# Mutating a nanobody against a Neobacillus DUF6508 protein

The target is a DUF6508 domain-containing protein from Neobacillus: MNYKKQIDYIPYFANDKTEFCKWISGYPNYDDRLGDFINSIYETDLLKKDYLDDINGKITDKDIIKAIPTSNFELLKSILTYYVRQERFCDGIWAMAAKEKVFLKILYRLREIVGQ

The starting binder is a nanobody, numbered sequentially along its chain: QVQLQESGGGSVQAGGSLRLSCVASGSILRVLFFDWYRQAPGKQRELVAGITINGIIEYGDFVKGRFTISRDNAKNTVYLQMDSLKPEDTAVYYCAAIVYSIGRKLQRYWGHGTQVTVSS

The two are predicted to dock like this:
């Protein structure tokens, strides 16, 4: 399985100067590269259908984020799926996940897992 | 420009069925996911069901197996089969979608809504 396209986004998410989103007329206007990243995830097998089953024991985003550095591949896919799918509840979640370094942490762990 | 158009709403008696459709049209590369929401008068909009291009399906708790979401990726169309309808299902049903458009813009779009009325 080849995730190089996604892992190559690490420098993008690591850049603290990036503006991931501008709010225009009440809607998020995502940076084009963030949109490209989200679309690229849907081209992979990284999205997991029963992702909530793996996450139900974690009450807050802090609990979920704490789990990333030690997660196995199945849990990591569920965490990624959780953040990719949260946008349906609240506009701007993808930009928040980018700014809070959630996607960066996920990609670092993905690189560790698949680099073996 | 992308537009969503709902159809299939109407009036039925309790226990009846309706099938909603929503077509996404315009400058579309991919519809990453569709959602159905509903809003009854005086209530907050709530998620009914969602389906991604990869086949991840999610339902609101109140659905309890009565509704089935599906999509036809070739037609950029989402469906909601609603069975065993109850008066509390009366609401305006909205289609929403996250669309990756030809300009490489990723954005949410909303339909105008279709009325579903379930009488006792």
């Amino acid at each position: 399985m080849n995730y190089k396209k996604q892992i190559d986004y690490i420098p993008y998410f690591a850049n603290d100067k990036t503006e991931f989103c501008k709010w225009i007329s009440g809607y998020p206007n995502y940076d084009d590269r963030l949109g490209d990243f989200i679309n690229s995830i849907y081209e992979t097998d990284l999205l997991k259908k029963d992702y909530l089953d793996d996450i139900n024991g974690k009450i807050t985003d802090k609990d979920i984020i704490k789990a990333i550095p030690t997660s196995n591949f199945e849990l990591l896919k569920s965490i990624l799926t959780y953040y990719v799918r949260q946008e349906r509840f609240c506009d701007g979640i993808w930009a928040m996940a980018a700014k809070e370094k959630v996607f960066l942490k996920i990609l670092y762990r993905l690189r560790e897992i698949v680099g073996q | 420009q992308v537009q969503l158009q709902e159809s299939g709403g109407g009036s039925v008696q309790a226990g009846g069925s309706l099938r909603l459709s929503c077509v996404a049209s315009g400058s579309i590369l991919r519809v990453l996911f569709f959602d159905w929401y509903r809003q009854a008068p005086g209530k907050q909009r709530e998620l009914v069901a969602g389906i991604t291009i990869n086949g991840i399906i999610e339902y609101g708790d109140f659905v309890k197996g009565r509704f089935t979401i599906s999509r036809d990726n070739a037609k950029n169309t989402v469906y909601l089969q609603m069975d065993s309808l109850k008066p509390e299902d009366t609401a305006v049903y909205y289609c929403a979608a996250i669309v990756y458009s030809i300009g490489r813009k990723l954005q949410r779009y909303w339909g105008h809504g279709t009325q579903v009325t379930v009488s006792s």

The site is largely helical. It offers acidic Asp32 and Asp36, polar Asn39, basic Arg85 and Arg88, and aromatic Tyr42, Phe89 and Trp94. Every structure and outcome here is computed, with no measurement behind it. Each trial mutates the best design so far, called the reference.

## R30L

How does R30L, in CDR1, affect binding? The prediction is a large loss. Arg30 hydrogen-bonds to target Asn39, which leucine's side chain cannot do, and the variant has no reliable placement on the target.

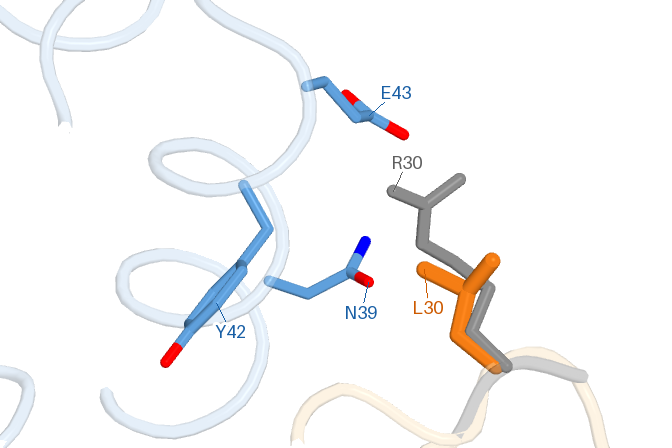
R30L overlaid on the reference pose near target Asn39, Tyr42 and Glu43, with the old side chain gray, the new orange and the target blue. Only one of the repeated predictions is pictured each time, with dashes for its possible hydrogen bonds; a bond that most other predictions lack is treated as absent in the text.

## L32V and R108Q

Could L32V in CDR1 and R108Q in CDR3 boost affinity? No, predicted binding falls sharply. Leu32 packs against target Asn39 and Tyr42, while valine reaches only Tyr42. Neutral glutamine gives up Arg108's salt bridge to target Asp91 and its contacts with Glu87 and Arg88. Binder Ile98 also leaves target Trp94. Either mutation could be responsible.

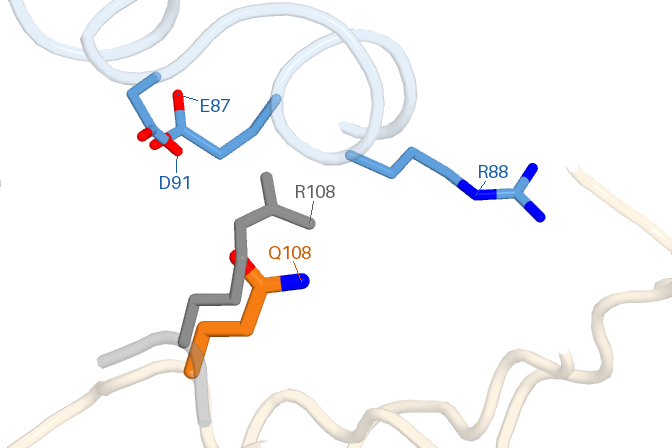
R108Q beside target Glu87, Arg88 and Asp91.

## R108K

Does R108K compromise binding? No, it is a predicted improvement and becomes the reference. Lysine keeps the salt bridge to target Asp91 and the hydrogen bond to Glu87's backbone, adding bonds to Tyr27 and Arg88's backbone. Elsewhere, binder Tyr37 trades target Arg88 for Phe89, and binder Glu58 loses target Tyr51. A slimmer positive group may fit better here.

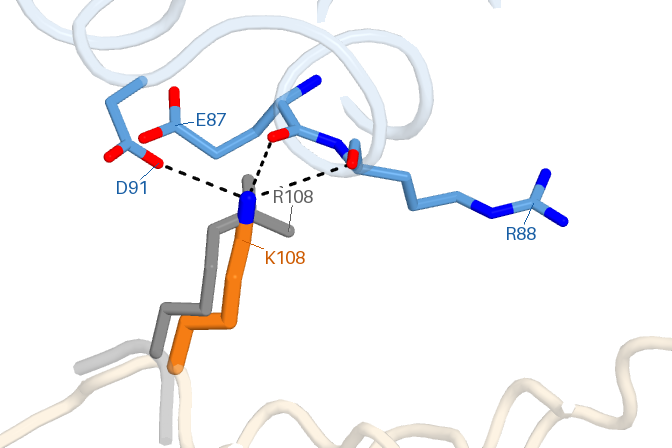
R108K beside target Glu87, Arg88 and Asp91.

## L32F and I57V

Are L32F and I57V a good idea? A bad one, with computed binding far weaker and no dependable pose. Phenylalanine may crowd Leu32's place against target Asn39 and Tyr42. Ile57, in CDR2, only grazes target Lys49, but its share of the loss is unknown.

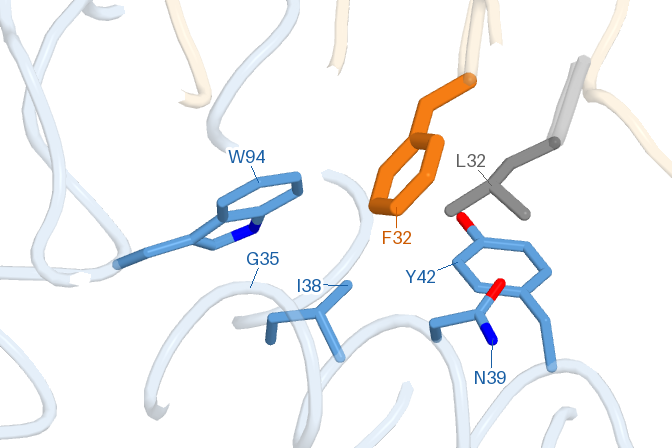
L32F near target Gly35, Ile38, Asn39, Tyr42 and Trp94.

## F33L and L106D

What is the impact of F33L in CDR1 with L106D in CDR3? Negative, the prediction says. Phe33 lies against target Tyr42, Arg85 and Arg88; leucine retains only Arg88. Aspartate abandons Leu106's packing on target Gly35, Ile38 and Trp94, a greasy patch ill suited to a charge. Binder Lys105 also loses target Asn29 and Asp32.

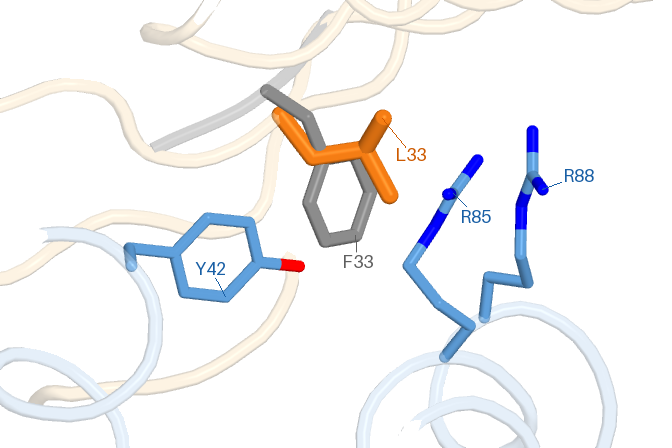
F33L beside target Tyr42, Arg85 and Arg88.

## F33Y

Could F33Y strengthen binding? Yes, it likely does, and it is carried forward. Tyrosine keeps a ring against target Arg85 and Arg88 but loses Tyr42, while binder Lys108 drops its bonds to the backbone of target Glu87 and Arg88. These contacts do not explain the gain.

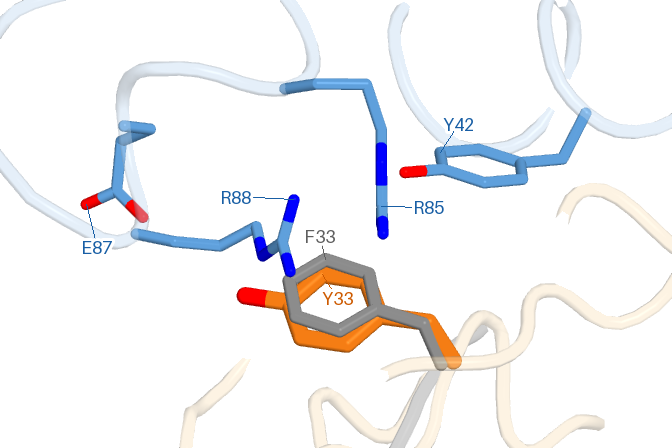
F33Y beside target Tyr42, Arg85, Glu87 and Arg88.

## L32M and Y100H

Do L32M and Y100H compromise binding? Yes, severely in the prediction, and no trustworthy pose emerges. Leu32 and CDR3's Tyr100 both rest on target Asn39, and Tyr100 hydrogen-bonds to target Asp36. Flexible methionine or shorter histidine could each disturb that arrangement.

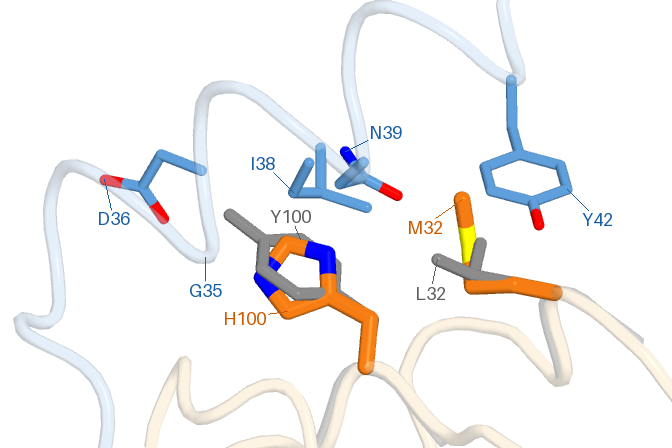
L32M and Y100H overlaid on the reference pose near target Gly35, Asp36, Ile38, Asn39 and Tyr42.

## G55D

Is G55D, in CDR2, a good move or a bad one? Neither, as predicted binding holds steady. Glycine and aspartate both lack a lasting target contact, so the charge seems to have no partner. The reference keeps glycine.

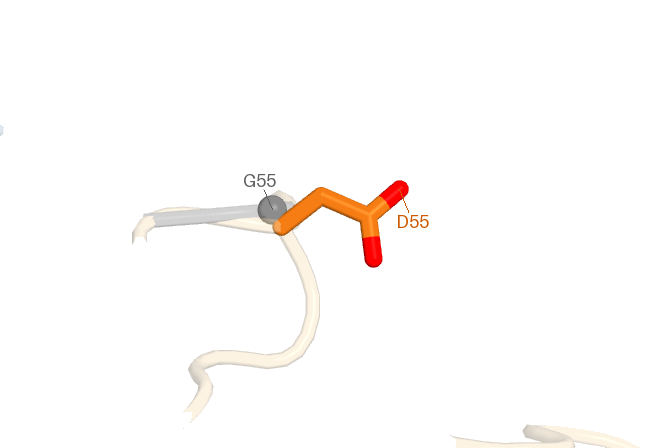
G55D, with no target residue close enough to draw.

## D35E and R104Y

What do D35E in CDR1 and R104Y in CDR3 do to binding? They are predicted to weaken it greatly. Glutamate preserves Asp35's salt bridge to target Arg88 and adds packing. Tyrosine forfeits Arg104's salt bridge, merely brushing target Asp32 and Asp36. That lost charge pair is the likelier cause, though neither mutation is tested alone.

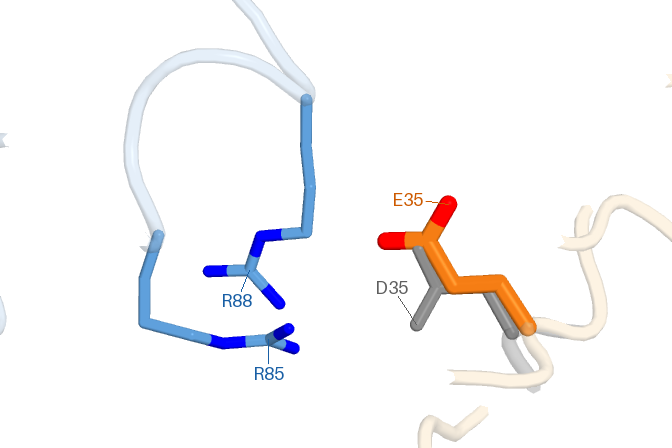
D35E beside target Arg85 and Arg88.

## G55R

Could G55R raise affinity? No, binding likely stays level, and the reference stands. Arginine, like glycine, finds no stable partner on the target. Tolerance of either charge suggests that this position lies outside the interface.

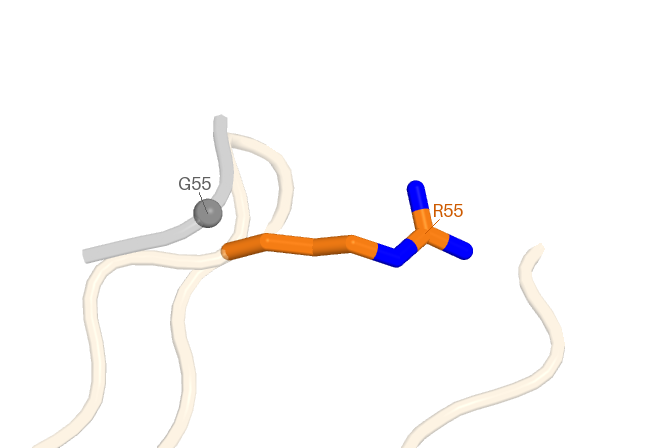
G55R, with no target residue close enough to draw.

## N54V

Does N54V, in CDR2, harm binding? No, it roughly matches the reference in the prediction and is not adopted. Asn54 hydrogen-bonds to the backbone of target Thr44, whereas valine only skims target Tyr42, Thr44 and Leu47. The bond appears dispensable.

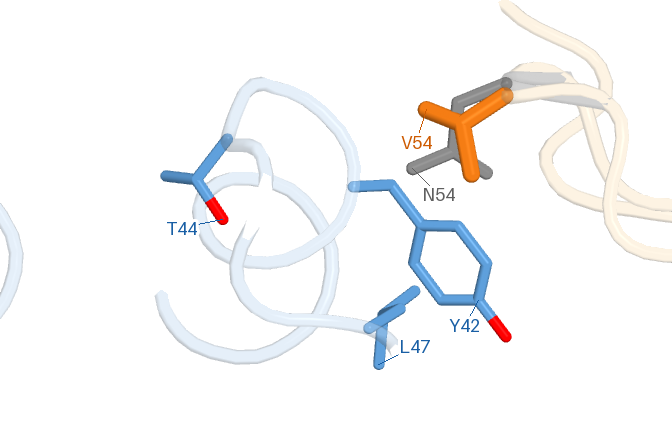
N54V beside target Tyr42, Thr44 and Leu47.

## L32I

Is L32I a good idea? No, modelled affinity drops. Like valine, isoleucine keeps target Tyr42 but loses Leu32's contact with Asn39. Leucine and isoleucine are isomers, so shape probably matters more here than greasiness alone.

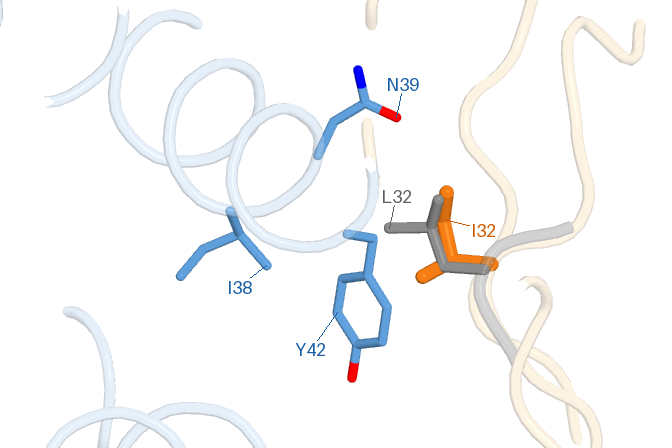
L32I beside target Ile38, Asn39 and Tyr42.

## L106H

How would you describe the effect of L106H? Strongly negative, by computation. Histidine keeps leucine's contacts with target Gly35, Ile38 and Trp94, adding Asn39 and a hydrogen bond to Gly35's backbone. More contacts need not help: burying a polar ring on this patch may cost more than the bond repays.

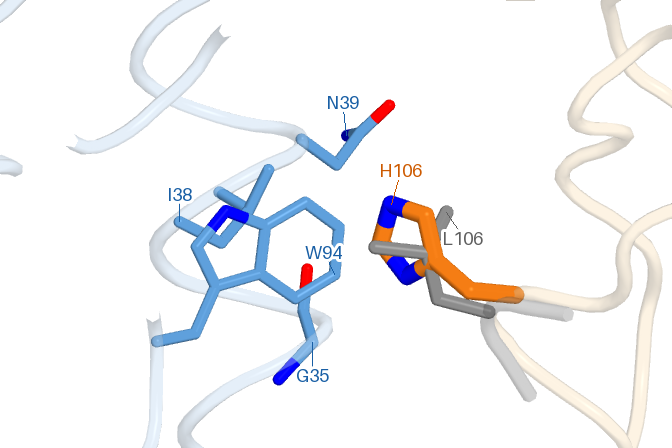
L106H beside target Gly35, Ile38, Asn39 and Trp94.

## R30K and Y100G

Could R30K with Y100G tighten binding? No, it is expected to be much weaker. Lysine keeps the salt bridge that Arg30 makes to target Glu43 in this reference, but loses the hydrogen bond to Asn39. Glycine removes Tyr100's contacts with target Asp36 and Asn39. Both mutations loosen the hold on Asn39, so blame cannot be divided.

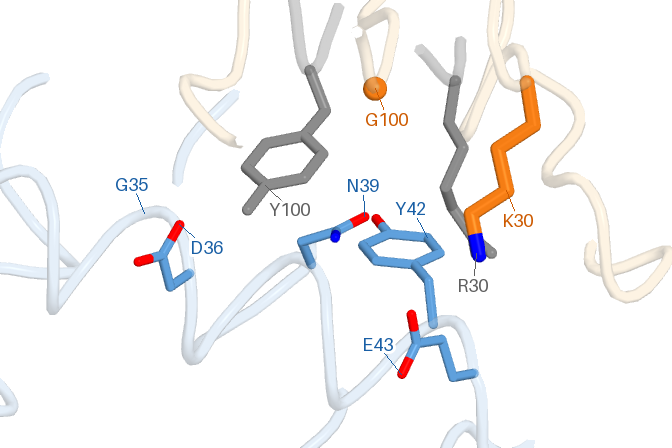
R30K and Y100G near target Gly35, Asp36, Asn39, Tyr42 and Glu43.

## R30T

Does R30T compromise binding? Yes, according to the prediction. Short, neutral threonine hardly reaches target Asn39 and loses Arg30's salt bridge to Glu43. Together with the leucine trial, this suggests a need for both reach and polarity.

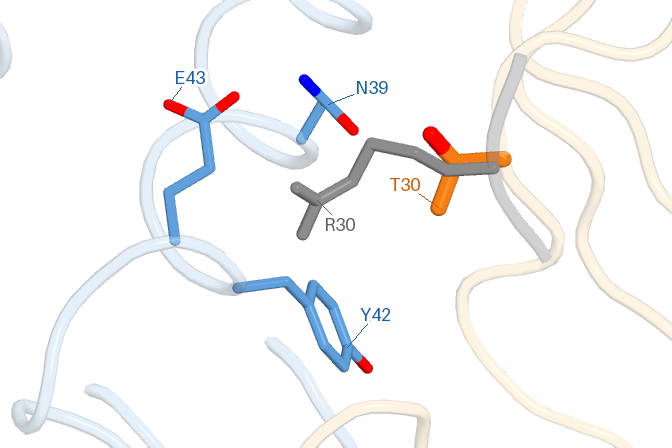
R30T beside target Asn39, Tyr42 and Glu43.

## Y33M

Is Y33M wise or unwise? Neither, since computed binding is about the same. Methionine keeps target Arg88 but loses Arg85, while binder Lys108 regains its bond to target Glu87's backbone. A ring seems optional here, though the reference retains tyrosine.

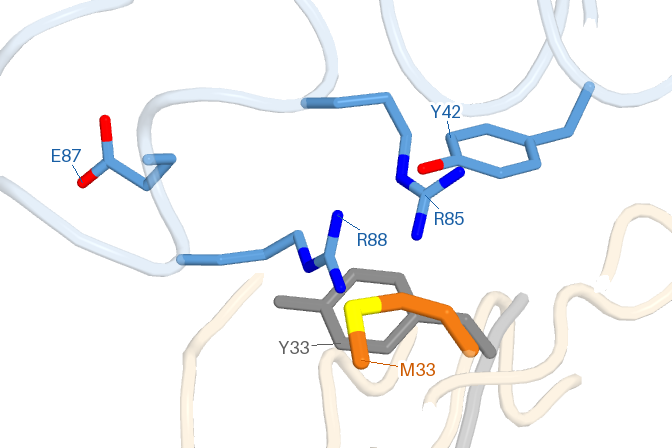
Y33M beside target Tyr42, Arg85, Glu87 and Arg88.

## I98M and L106I

What is the impact of I98M and L106I, both in CDR3? Most likely positive, and the pair is kept. Met98 packs against target Trp94 as isoleucine did. Ile106 retains leucine's contacts with target Gly35, Ile38 and Trp94 and adds Tyr30. Broader nonpolar packing may explain the gain, but neither mutation can take sole credit.

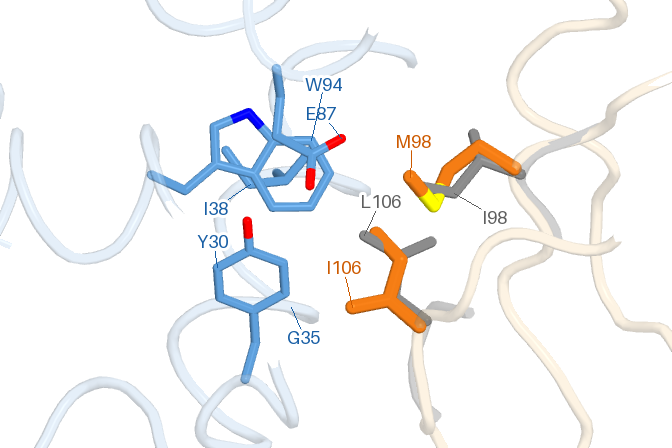
L106I and I98M near target Tyr30, Gly35, Ile38, Glu87 and Trp94.

## What this target wants

The best design carries F33Y, I98M, L106I and R108K. Its interface is modelled with confidence, and its predicted binding is far better than the starting design's.

Final sequence: QVQLQESGGGSVQAGGSLRLSCVASGSILRVLYFDWYRQAPGKQRELVAGITINGIIEYGDFVKGRFTISRDNAKNTVYLQMDSLKPEDTAVYYCAAMVYSIGRKIQKYWGHGTQVTVSS

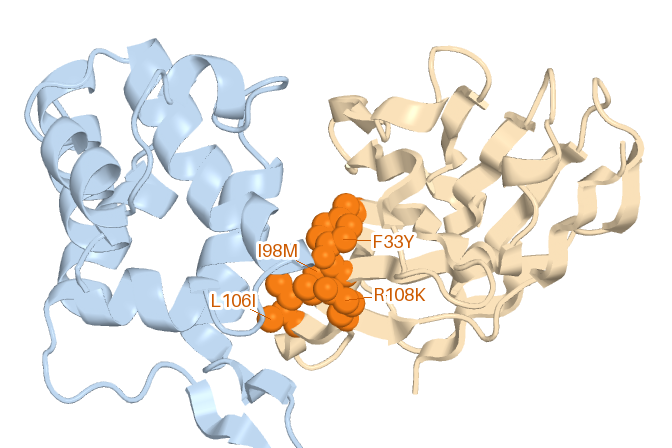
The final complex, with the target pale blue, the binder pale orange and the mutated side chains as orange spheres.

The predictions favor surrounding target Asn39 with binder Arg30, Leu32 and Tyr100: a long hydrogen-bond donor, a well-fitted aliphatic side chain and a ring that also bonds to target Asp36. They favor nonpolar side chains at binder positions 98 and 106, against target Trp94, and tyrosine or methionine at 33, against target Arg88.

Complementary charges complete the modelled interface. Binder Arg104 and Lys105 meet target Asp36 and Asp32, while binder Asp35 and Glu58 meet target Arg88. Lysine is preferred to arginine at binder position 108, and positions 54 and 55 tolerate the changes tried.

The predictions argue against short or greasy residues at binder position 30, reshaping Leu32 and placing polar groups at 106. Replacing Tyr100 or Arg104, or neutralizing 108, also looks risky, although that evidence comes only from paired mutations.